# Antibody substitutions against a bacterial DUF3768 domain-containing protein

Target, the DUF3768 domain-containing protein: MTNPKTLRIRELNDTLRRTGLGGNILITRGIKSLSDIAMLSAIEHVRTFDAFTPDNDPHGEHDFGSFSIEGRKVFWKIDYYAPDMLHGSEDPADPTQTRRVLTIMLAEEY

Starting antibody Fv, with heavy and light chains each numbered sequentially: VH: QVQLVQSGAEVKKPGSSVKVSCKASGGISSTYFIHWVRQAPGQGLEWIGRIMPLYDSTNYNQKFKGRATITADKSTSTAYMELSSLRSEDTAVYYCARGTRRTPNLLAYWGQGTLVTVSS VL: QIQLTQSPSSLSASVGDRVTITCSASSSVYRLYWYQQKPGKAPKAWIYYTSNLASGVPSRFSGSGSGTDYTLTISSLQPEDFATYYCQQNDKGTVTFGGGTKVEIK

Predicted structure:
């Protein structure tokens, strides 16, 4: 059963992933090195990702996922930084204390 | 709490292979990496590779590519590292290590180590 | 592959001394970690993300740096701090360690 703070974190993460609002999205060199079509497909797969399971999302935050594009394994991950971008957020459920960064990368870059 | 329990010490001859196991409490089906690190007597730490068992995603130190194979068995919550074509220079303590949920590449939890001795 | 060079490789210091250990990367890294290891034992996570102390690490320890140059500082060395310290990075999916800095009693 997911507690209220986790549901808030999930909502913030889903908003960033689906809309690009509420944080920064970074695309790695590995993803940029794909064809333009493959890179755009990877970004779209992140936006539409819904394959969360108890195994791959055991904490219910929707902060990590994987899929394949043209035989390449892609990871995406949301990290929670404090506003200084050096430390982890004290409360990921509180956007005023959190700088969310979604990174889209090749699995070998993680 | 997280515990990593490794298989016992081994004595091997040059040219043979060794397979070291690492059983993780709490399972290995999450998004954690299991890392393998070795330390030869009196030497520093040397990373061998890692696996994310959920997605069977591995990375290796290029030095060990072709000799090291890292695998995982989710049903037994156990990761393995096999090193082939052993030489005396492979004598070392072999550690498994795991990250935390939010710092997956911080080696926060370490196994007790497995001494592998390669001698004729 | 990013190389990490620690300096010094060893040092002798007295209880109460301020000790600084450096870790230089061959190219810029994003995240830098430190480990403490005592003889006969597995390493312990010590500092992560450059400056964050791992659980149970005394406040006399600090970390700093960015880009290629990082430090671990002990403000007032204590007897339990005599150990070997390793830096680590994991950029581009490859983990490397520094060669270690052994801190010995003078």
């Amino acid at each position: 059963m997911t507690n209220p703070k986790t549901l808030r974190i999930r909502e913030l993460n889903d908003t960033l992933r689906r809309t690009g609002l509420g944080g920064n999205i970074l695309i790695t060199r590995g993803i940029k090195s794909l064809s333009d079509i493959a890179m755009l497909s990877a970004i779209e797969h992140v936006r539409t990702f819904d394959a969360f399971t108890p195994d791959n999302d055991p904490h219910g935050e929707h902060d990590f996922g994987s899929f394949s594009i043209e035989g390449r394994k892609v990871f995406w991950k949301i990290d929670y930084y404090a506003p200084d971008m050096l430390h982890g957020s004290e409360d990921p459920a509180d956007p005023t204390q959190t700088r969310r960064v979604l990174t889209i990368m090749l699995a070998e870059e993680y | 709490q997280v515990q990593l329990v490794q298989s016992g010490a081994e004595v091997k001859k040059p040219g043979s292979s060794v397979k070291v196991s690492c059983k993780a409490s709490g399972g290995i089906s999450s998004t954690y990496f299991i890392h393998w690190v070795r330390q030869a007597p009196g030497q520093g730490l040397e990373w061998i590779g890692r696996i994310m068992p959920l997605y069977d995603s591995t990375n290796y130190n290029q030095k060990f590519k072709g000799r090291a194979t890292i695998t995982a068995d989710k049903s037994t919550s156990t990761a393995y590292m096999e090193l082939s074509s052993l030489r005396s220079e492979d004598t070392a303590v072999y550690y498994c290590a795991r990250g935390t949920r939010r710092t997956p590449n911080l080696l926060a939890y370490w196994g007790q180590g497995t001494l592998v001795t390669v001698s004729s | 592959q990013i190389q990490l060079t620690q300096s010094p490789s060893s040092l002798s210091a007295s209880v109460g001394d301020r000790v600084t250990i450096t870790c230089s990367a061959s190219s810029s890294v994003y995240r830098l970690y430190w480990y403490q290891q005592k003889p006969g034992k597995a390493p312990k996570a010590w500092i992560y993300y450059t400056s964050n102390l791992a659980s149970g690490v005394p406040s006399r320890f600090s970390g700093s740096g960015s880009g290629t140059d990082y430090t671990l500082t002990i403000s007032s060395l204590q007897p339990e701090d005599f150990a070997t310290y390793y830096c680590q990075q994991n950029d581009k999916g490859t983990v490397t360690f520094g060669g270690g800095t052994k801190v010995e009693i003078k």

All structures and binding outcomes described here were computed, not measured.

## Round 1: heavy S29T/D56F

Heavy S29 (CDR-H1) grazed target D55, and heavy D56 (CDR-H2) grazed K73. The variant's predicted affinity was similar to that of the starting design, which remained the baseline. Threonine stayed marginal and phenylalanine made no lasting contact, suggesting that both positions were peripheral.

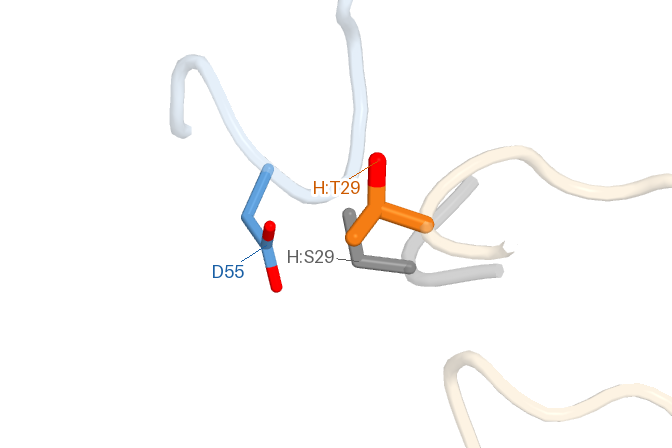
Heavy S29T beside target D55, with the old side chain gray, the new one orange and the target blue. Each close-up shows one of several predicted models, with close polar atoms joined by dashes; the text goes by what most predictions agree on, which may be fewer bonds.

## Round 2: heavy R101H, light R31F

Heavy R101 (CDR-H3) touched target H59 and formed a salt bridge with E61. Light R31 (CDR-L1) paired with target D79 and hydrogen-bonded to Y81. Modelled affinity appeared far higher, and the variant became the baseline.

Histidine nestled against target P58, H59 and F64 and hydrogen-bonded to D63, while phenylalanine lay against Y81. Close-fitting rings may have outweighed the lost salt bridges, although neither substitution was tested alone.

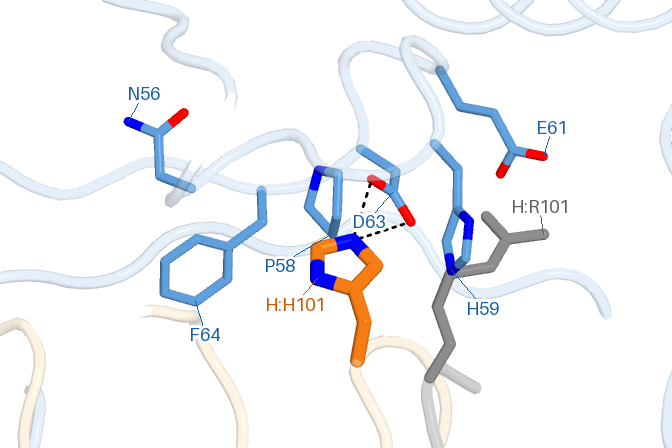
Heavy R101H with target P58, H59, E61, D63 and F64.

## Round 3: heavy R50W, light S51Q

Heavy R50 (CDR-H2) hydrogen-bonded to the backbone of target Y110, and light S51 (CDR-L2) skimmed L86 and H87. The predicted consequence was much weaker binding. Glutamine bonded to target H87, but tryptophan made only faint contacts, and heavy M52 lost F75 and Y110. Because Y110 ends the target chain, its carboxylate probably suited arginine better.

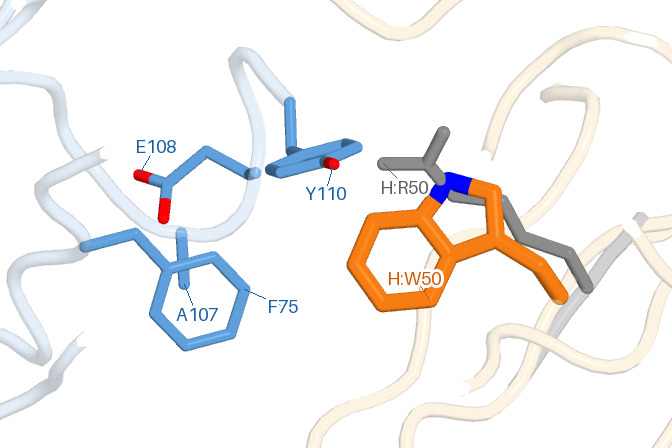
Heavy R50W with target F75, A107 and Y110.

## Round 4: heavy S29F/N105P

Heavy S29 grazed target D55, and heavy N105 (CDR-H3) hydrogen-bonded to the Y110 backbone. With these substitutions included, the binder was expected to fall far below the baseline. The complex could not be modelled reliably, so contacts offered no explanation.

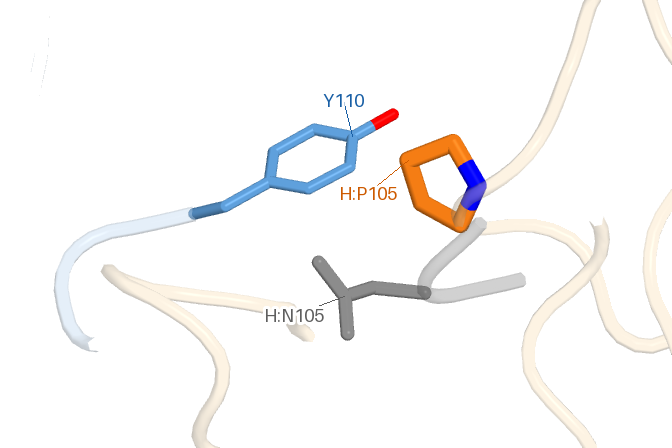
Heavy N105P with target Y110.

## Round 5: heavy T31P/S57V/N105H

Heavy T31 (CDR-H1) touched target N56 and F64, heavy S57 (CDR-H2) skimmed F75 and A107, and heavy N105 bonded to Y110. Predicted affinity was higher, making this variant the baseline. Proline added target P58, valine settled against F75 and A107, and histidine rested on Y110. Fuller nonpolar contact plausibly accounted for the joint gain.

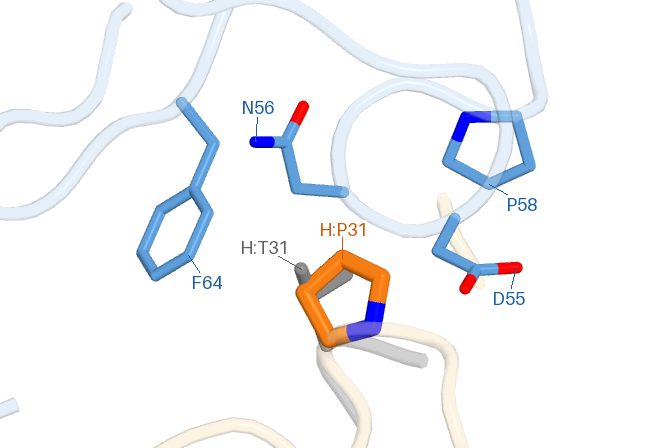
Heavy T31P with target N56, P58 and F64.

## Round 6: light Y49R/N52Y

In CDR-L2, light Y49 lay against target G88, and light N52 brushed L86, H87 and G88. Computed affinity appeared far below the baseline's. The new tyrosine hydrogen-bonded to target G88 and E90, but arginine engaged only loosely. Losing the ring at light 49 or adding bulk at light 52 may have been responsible.

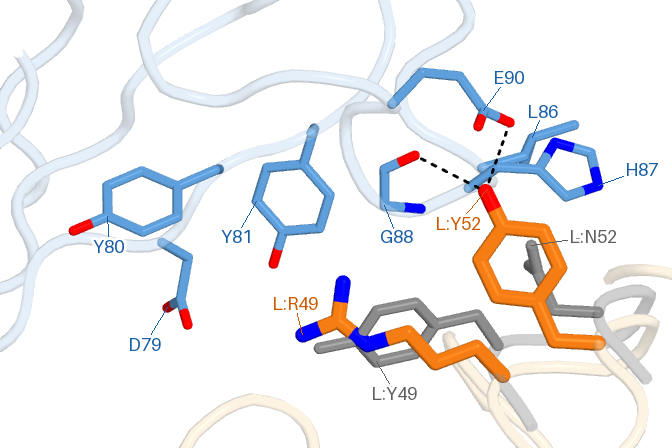
Light Y49R/N52Y with target Y80, Y81, H87, G88 and E90.

## Round 7: heavy P31F, light G93R

Heavy P31 touched target N56, P58 and F64, and light G93 (CDR-L3) shared a backbone hydrogen bond with Y110. The modelled effect was a large loss of binding. Phenylalanine kept target F64 but shifted toward F75, K77 and Y110, while arginine bonded to E108. The larger residues may have displaced their loops.

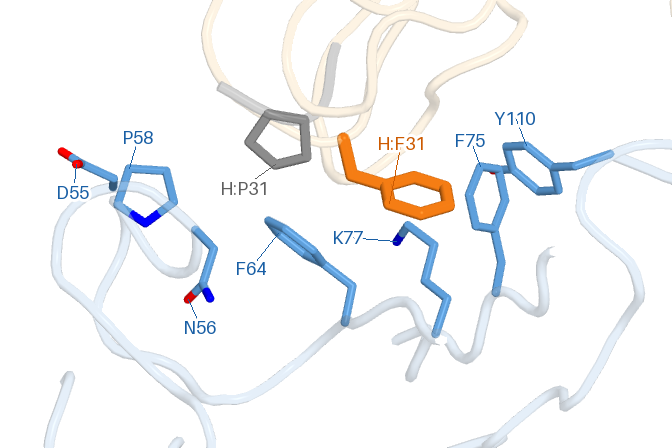
Heavy P31F with target N56, P58, F64, F75, K77 and Y110.

## Round 8: heavy P31T/H105P

Heavy P31 met target N56, P58 and F64, and heavy H105 rested on Y110. Carrying this pair, the binder was predicted to trail the baseline widely. Threonine missed target P58, and proline lost Y110. As threonine had served in earlier baselines, a proline-distorted CDR-H3 was a plausible but unisolated cause.

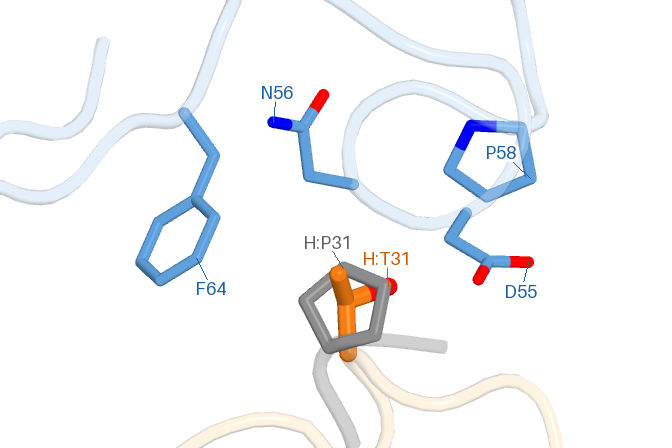
Heavy P31T with target N56, P58 and F64.

## Round 9: heavy S29R/R102Q, light Y49F

Heavy S29 grazed target D55, heavy R102 (CDR-H3) paired with E61 and touched Y80, and light Y49 met G88. Predicted affinity was lower than the baseline's. The new arginine contacted target D55 and phenylalanine added H87, but glutamine scarcely reached E61 or Y80. The lost salt bridge may have outweighed those additions.

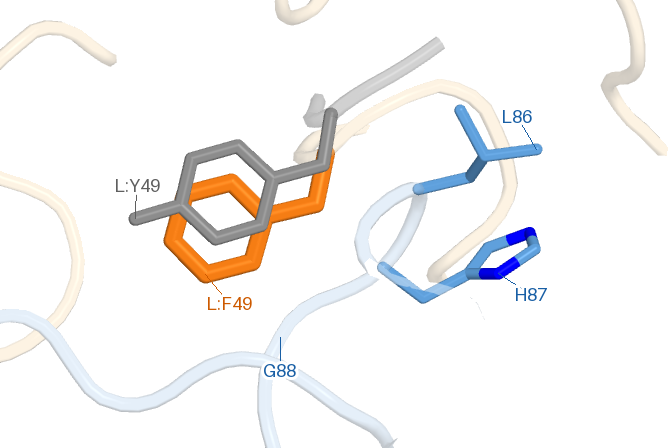
Light Y49F with target L86, H87 and G88.

## Round 10: heavy S29D/R50Y

Heavy S29 sat near target D55, and heavy R50 bonded to the Y110 backbone. Modelled affinity appeared much lower than the baseline's. Aspartate brought a negative charge close to target D55, and tyrosine did not keep the Y110 bond. Either could have been costly.

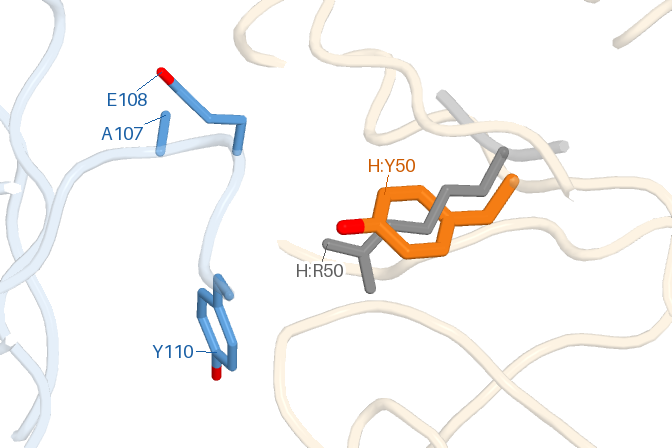
Heavy R50Y with target A107, E108 and Y110.

## Round 11: heavy Y55V, light F31L

Heavy Y55 (CDR-H2) spanned target F64, S66, K73 and F75, with a backbone bond to K73. Light F31 covered target Y81 and L86. The computed result was weaker binding. Valine retained only target F75 and leucine hardly reached Y81, suggesting that smaller aliphatic groups could not replace the rings.

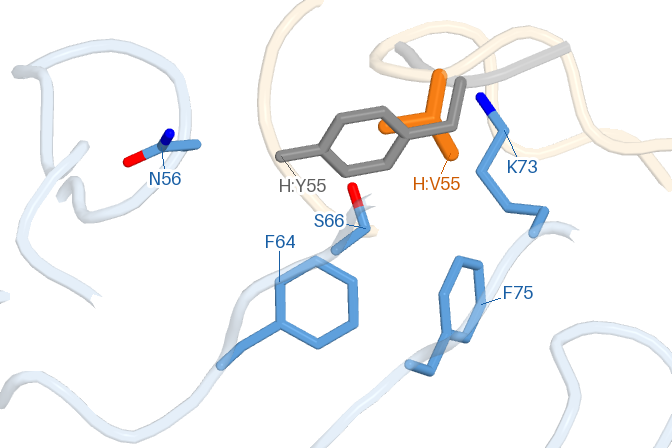
Heavy Y55V with target F64, S66, K73 and F75.

## Round 12: light N52S/N90H

Light N52 brushed target L86, H87 and G88, and light N90 (CDR-L3) skimmed Y110. With both substitutions, the binder was expected to outbind the baseline, which it replaced. Serine remained marginal, while histidine hydrogen-bonded to the target Y110 backbone as light G93 lost its own bond there. Histidine may have held the terminus better, though its effect was not isolated.

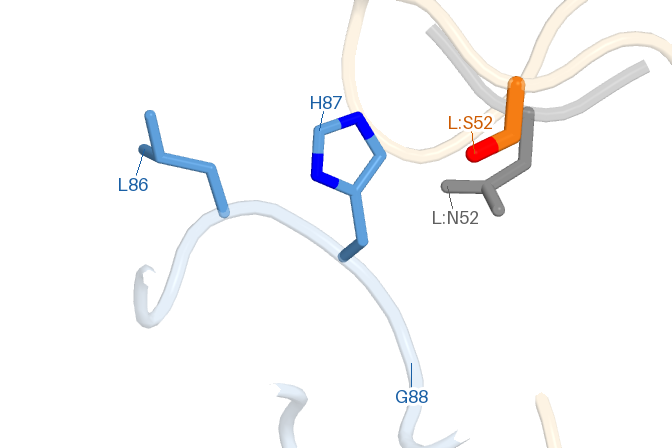
Light N52S with target L86, H87 and G88.

## Round 13: heavy V57L, light H90W

Heavy V57 touched target F75 and A107, and light H90 bonded to Y110. Predicted affinity was lower than the baseline's. Leucine lost target A107, and tryptophan touched Y110 without the hydrogen bond. Both sites may have preferred the smaller residue.

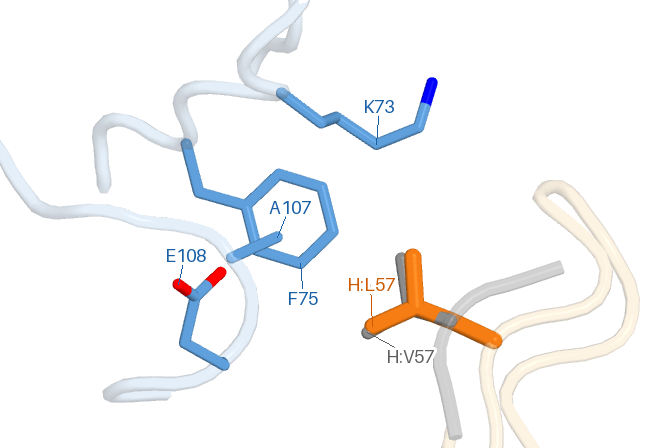
Heavy V57L with target F75 and A107.

## Round 14: heavy S29Y/Y32D/Y55Q

Heavy S29 grazed target D55, heavy Y32 (CDR-H1) hydrogen-bonded to H59, and heavy Y55 spanned F64, S66, K73 and F75. Computed affinity appeared far below the baseline's. The new tyrosine reached target P58 and glutamine bonded to S66, but aspartate disengaged and heavy P31 lost N56 and P58. CDR-H1 had probably been unseated from this acidic target loop.

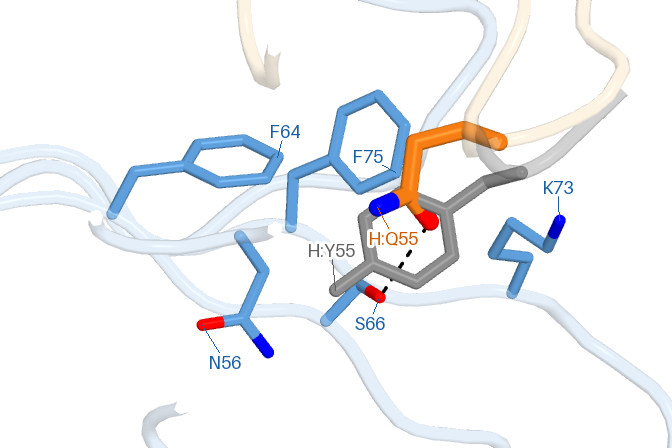
Heavy Y55Q with target F64, S66, K73 and F75.

## Round 15: heavy F33M/H105G, light S51F

Heavy F33 (CDR-H1) touched target F75 and Y110, heavy H105 met Y110, and light S51 hydrogen-bonded to H87. The predicted consequence was sharply weaker binding. Methionine kept only target Y110, glycine lost contact, and the new phenylalanine lay against L86 and H87 without the bond. Removing rings around Y110 likely contributed.

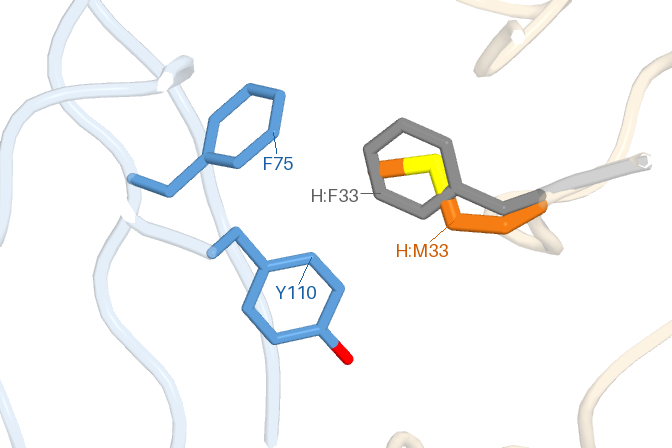
Heavy F33M with target F75 and Y110.

## Round 16: heavy Y32P, light G93A

Heavy Y32 bonded to target H59, and light G93 skimmed E108, E109 and Y110. With this pair, the binder was expected to underperform the baseline. Alanine gained a backbone bond to target E108, but proline disengaged and heavy N59 lost its own E108 bond. The losses apparently outweighed the gain.

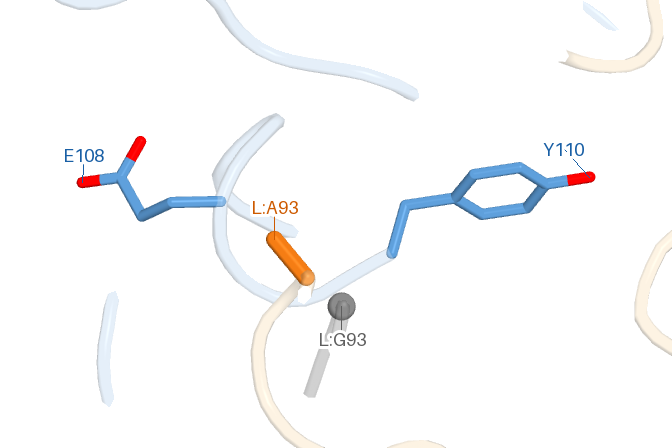
Light G93A with target E108 and Y110.

## Round 17: heavy P31Q, light Y49W/G93L

Heavy P31 touched target N56, P58 and F64, light Y49 covered H87 and G88, and light G93 skimmed the target's terminus. Predicted affinity was far lower than the baseline's. Glutamine kept only target F64, tryptophan preserved tyrosine's contacts, and leucine met E108, whose bond to heavy N59 disappeared. Poorer fit at heavy 31 or crowding at light 93 could explain the loss.

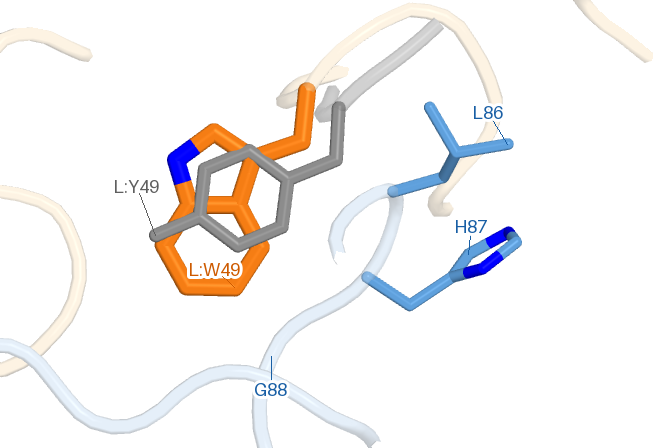
Light Y49W with target L86, H87 and G88.

## Heavy T31P/S57V/R101H/N105H, light R31F/N52S/N90H

The best design combined the substitutions of rounds 2, 5 and 12. Its interface was modelled with confidence, and its predicted binding far exceeded the starting design's.

Final sequence: VH: QVQLVQSGAEVKKPGSSVKVSCKASGGISSPYFIHWVRQAPGQGLEWIGRIMPLYDVTNYNQKFKGRATITADKSTSTAYMELSSLRSEDTAVYYCARGTHRTPHLLAYWGQGTLVTVSS VL: QIQLTQSPSSLSASVGDRVTITCSASSSVYFLYWYQQKPGKAPKAWIYYTSSLASGVPSRFSGSGSGTDYTLTISSLQPEDFATYYCQQHDKGTVTFGGGTKVEIK

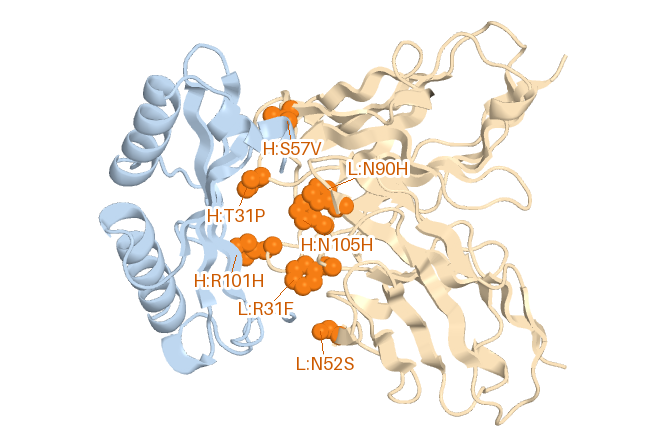
The final complex, with the target pale blue, the binder pale orange and substituted side chains as orange spheres.

The predictions favored enclosing target Y110 with rings at heavy F33, P104 and H105, and hydrogen-bonding its backbone through heavy R50 and light H90. The target's F64/F75 face suited aromatic heavy Y55 and nonpolar heavy P31, M52 and V57. Its H59–D63 loop suited hydrogen-bonding heavy Y32 and H101 and positively charged heavy R102, while its Y81–G88 segment suited aromatic light F31 and Y49.

Because substitutions came in groups, individual preferences remained inferences. The predictions disfavored variants with aromatics at heavy 50, large residues at heavy 31, proline or glycine at heavy 105, or replacements of heavy Y32, Y55, R102 or light G93, even when those variants gained contacts elsewhere.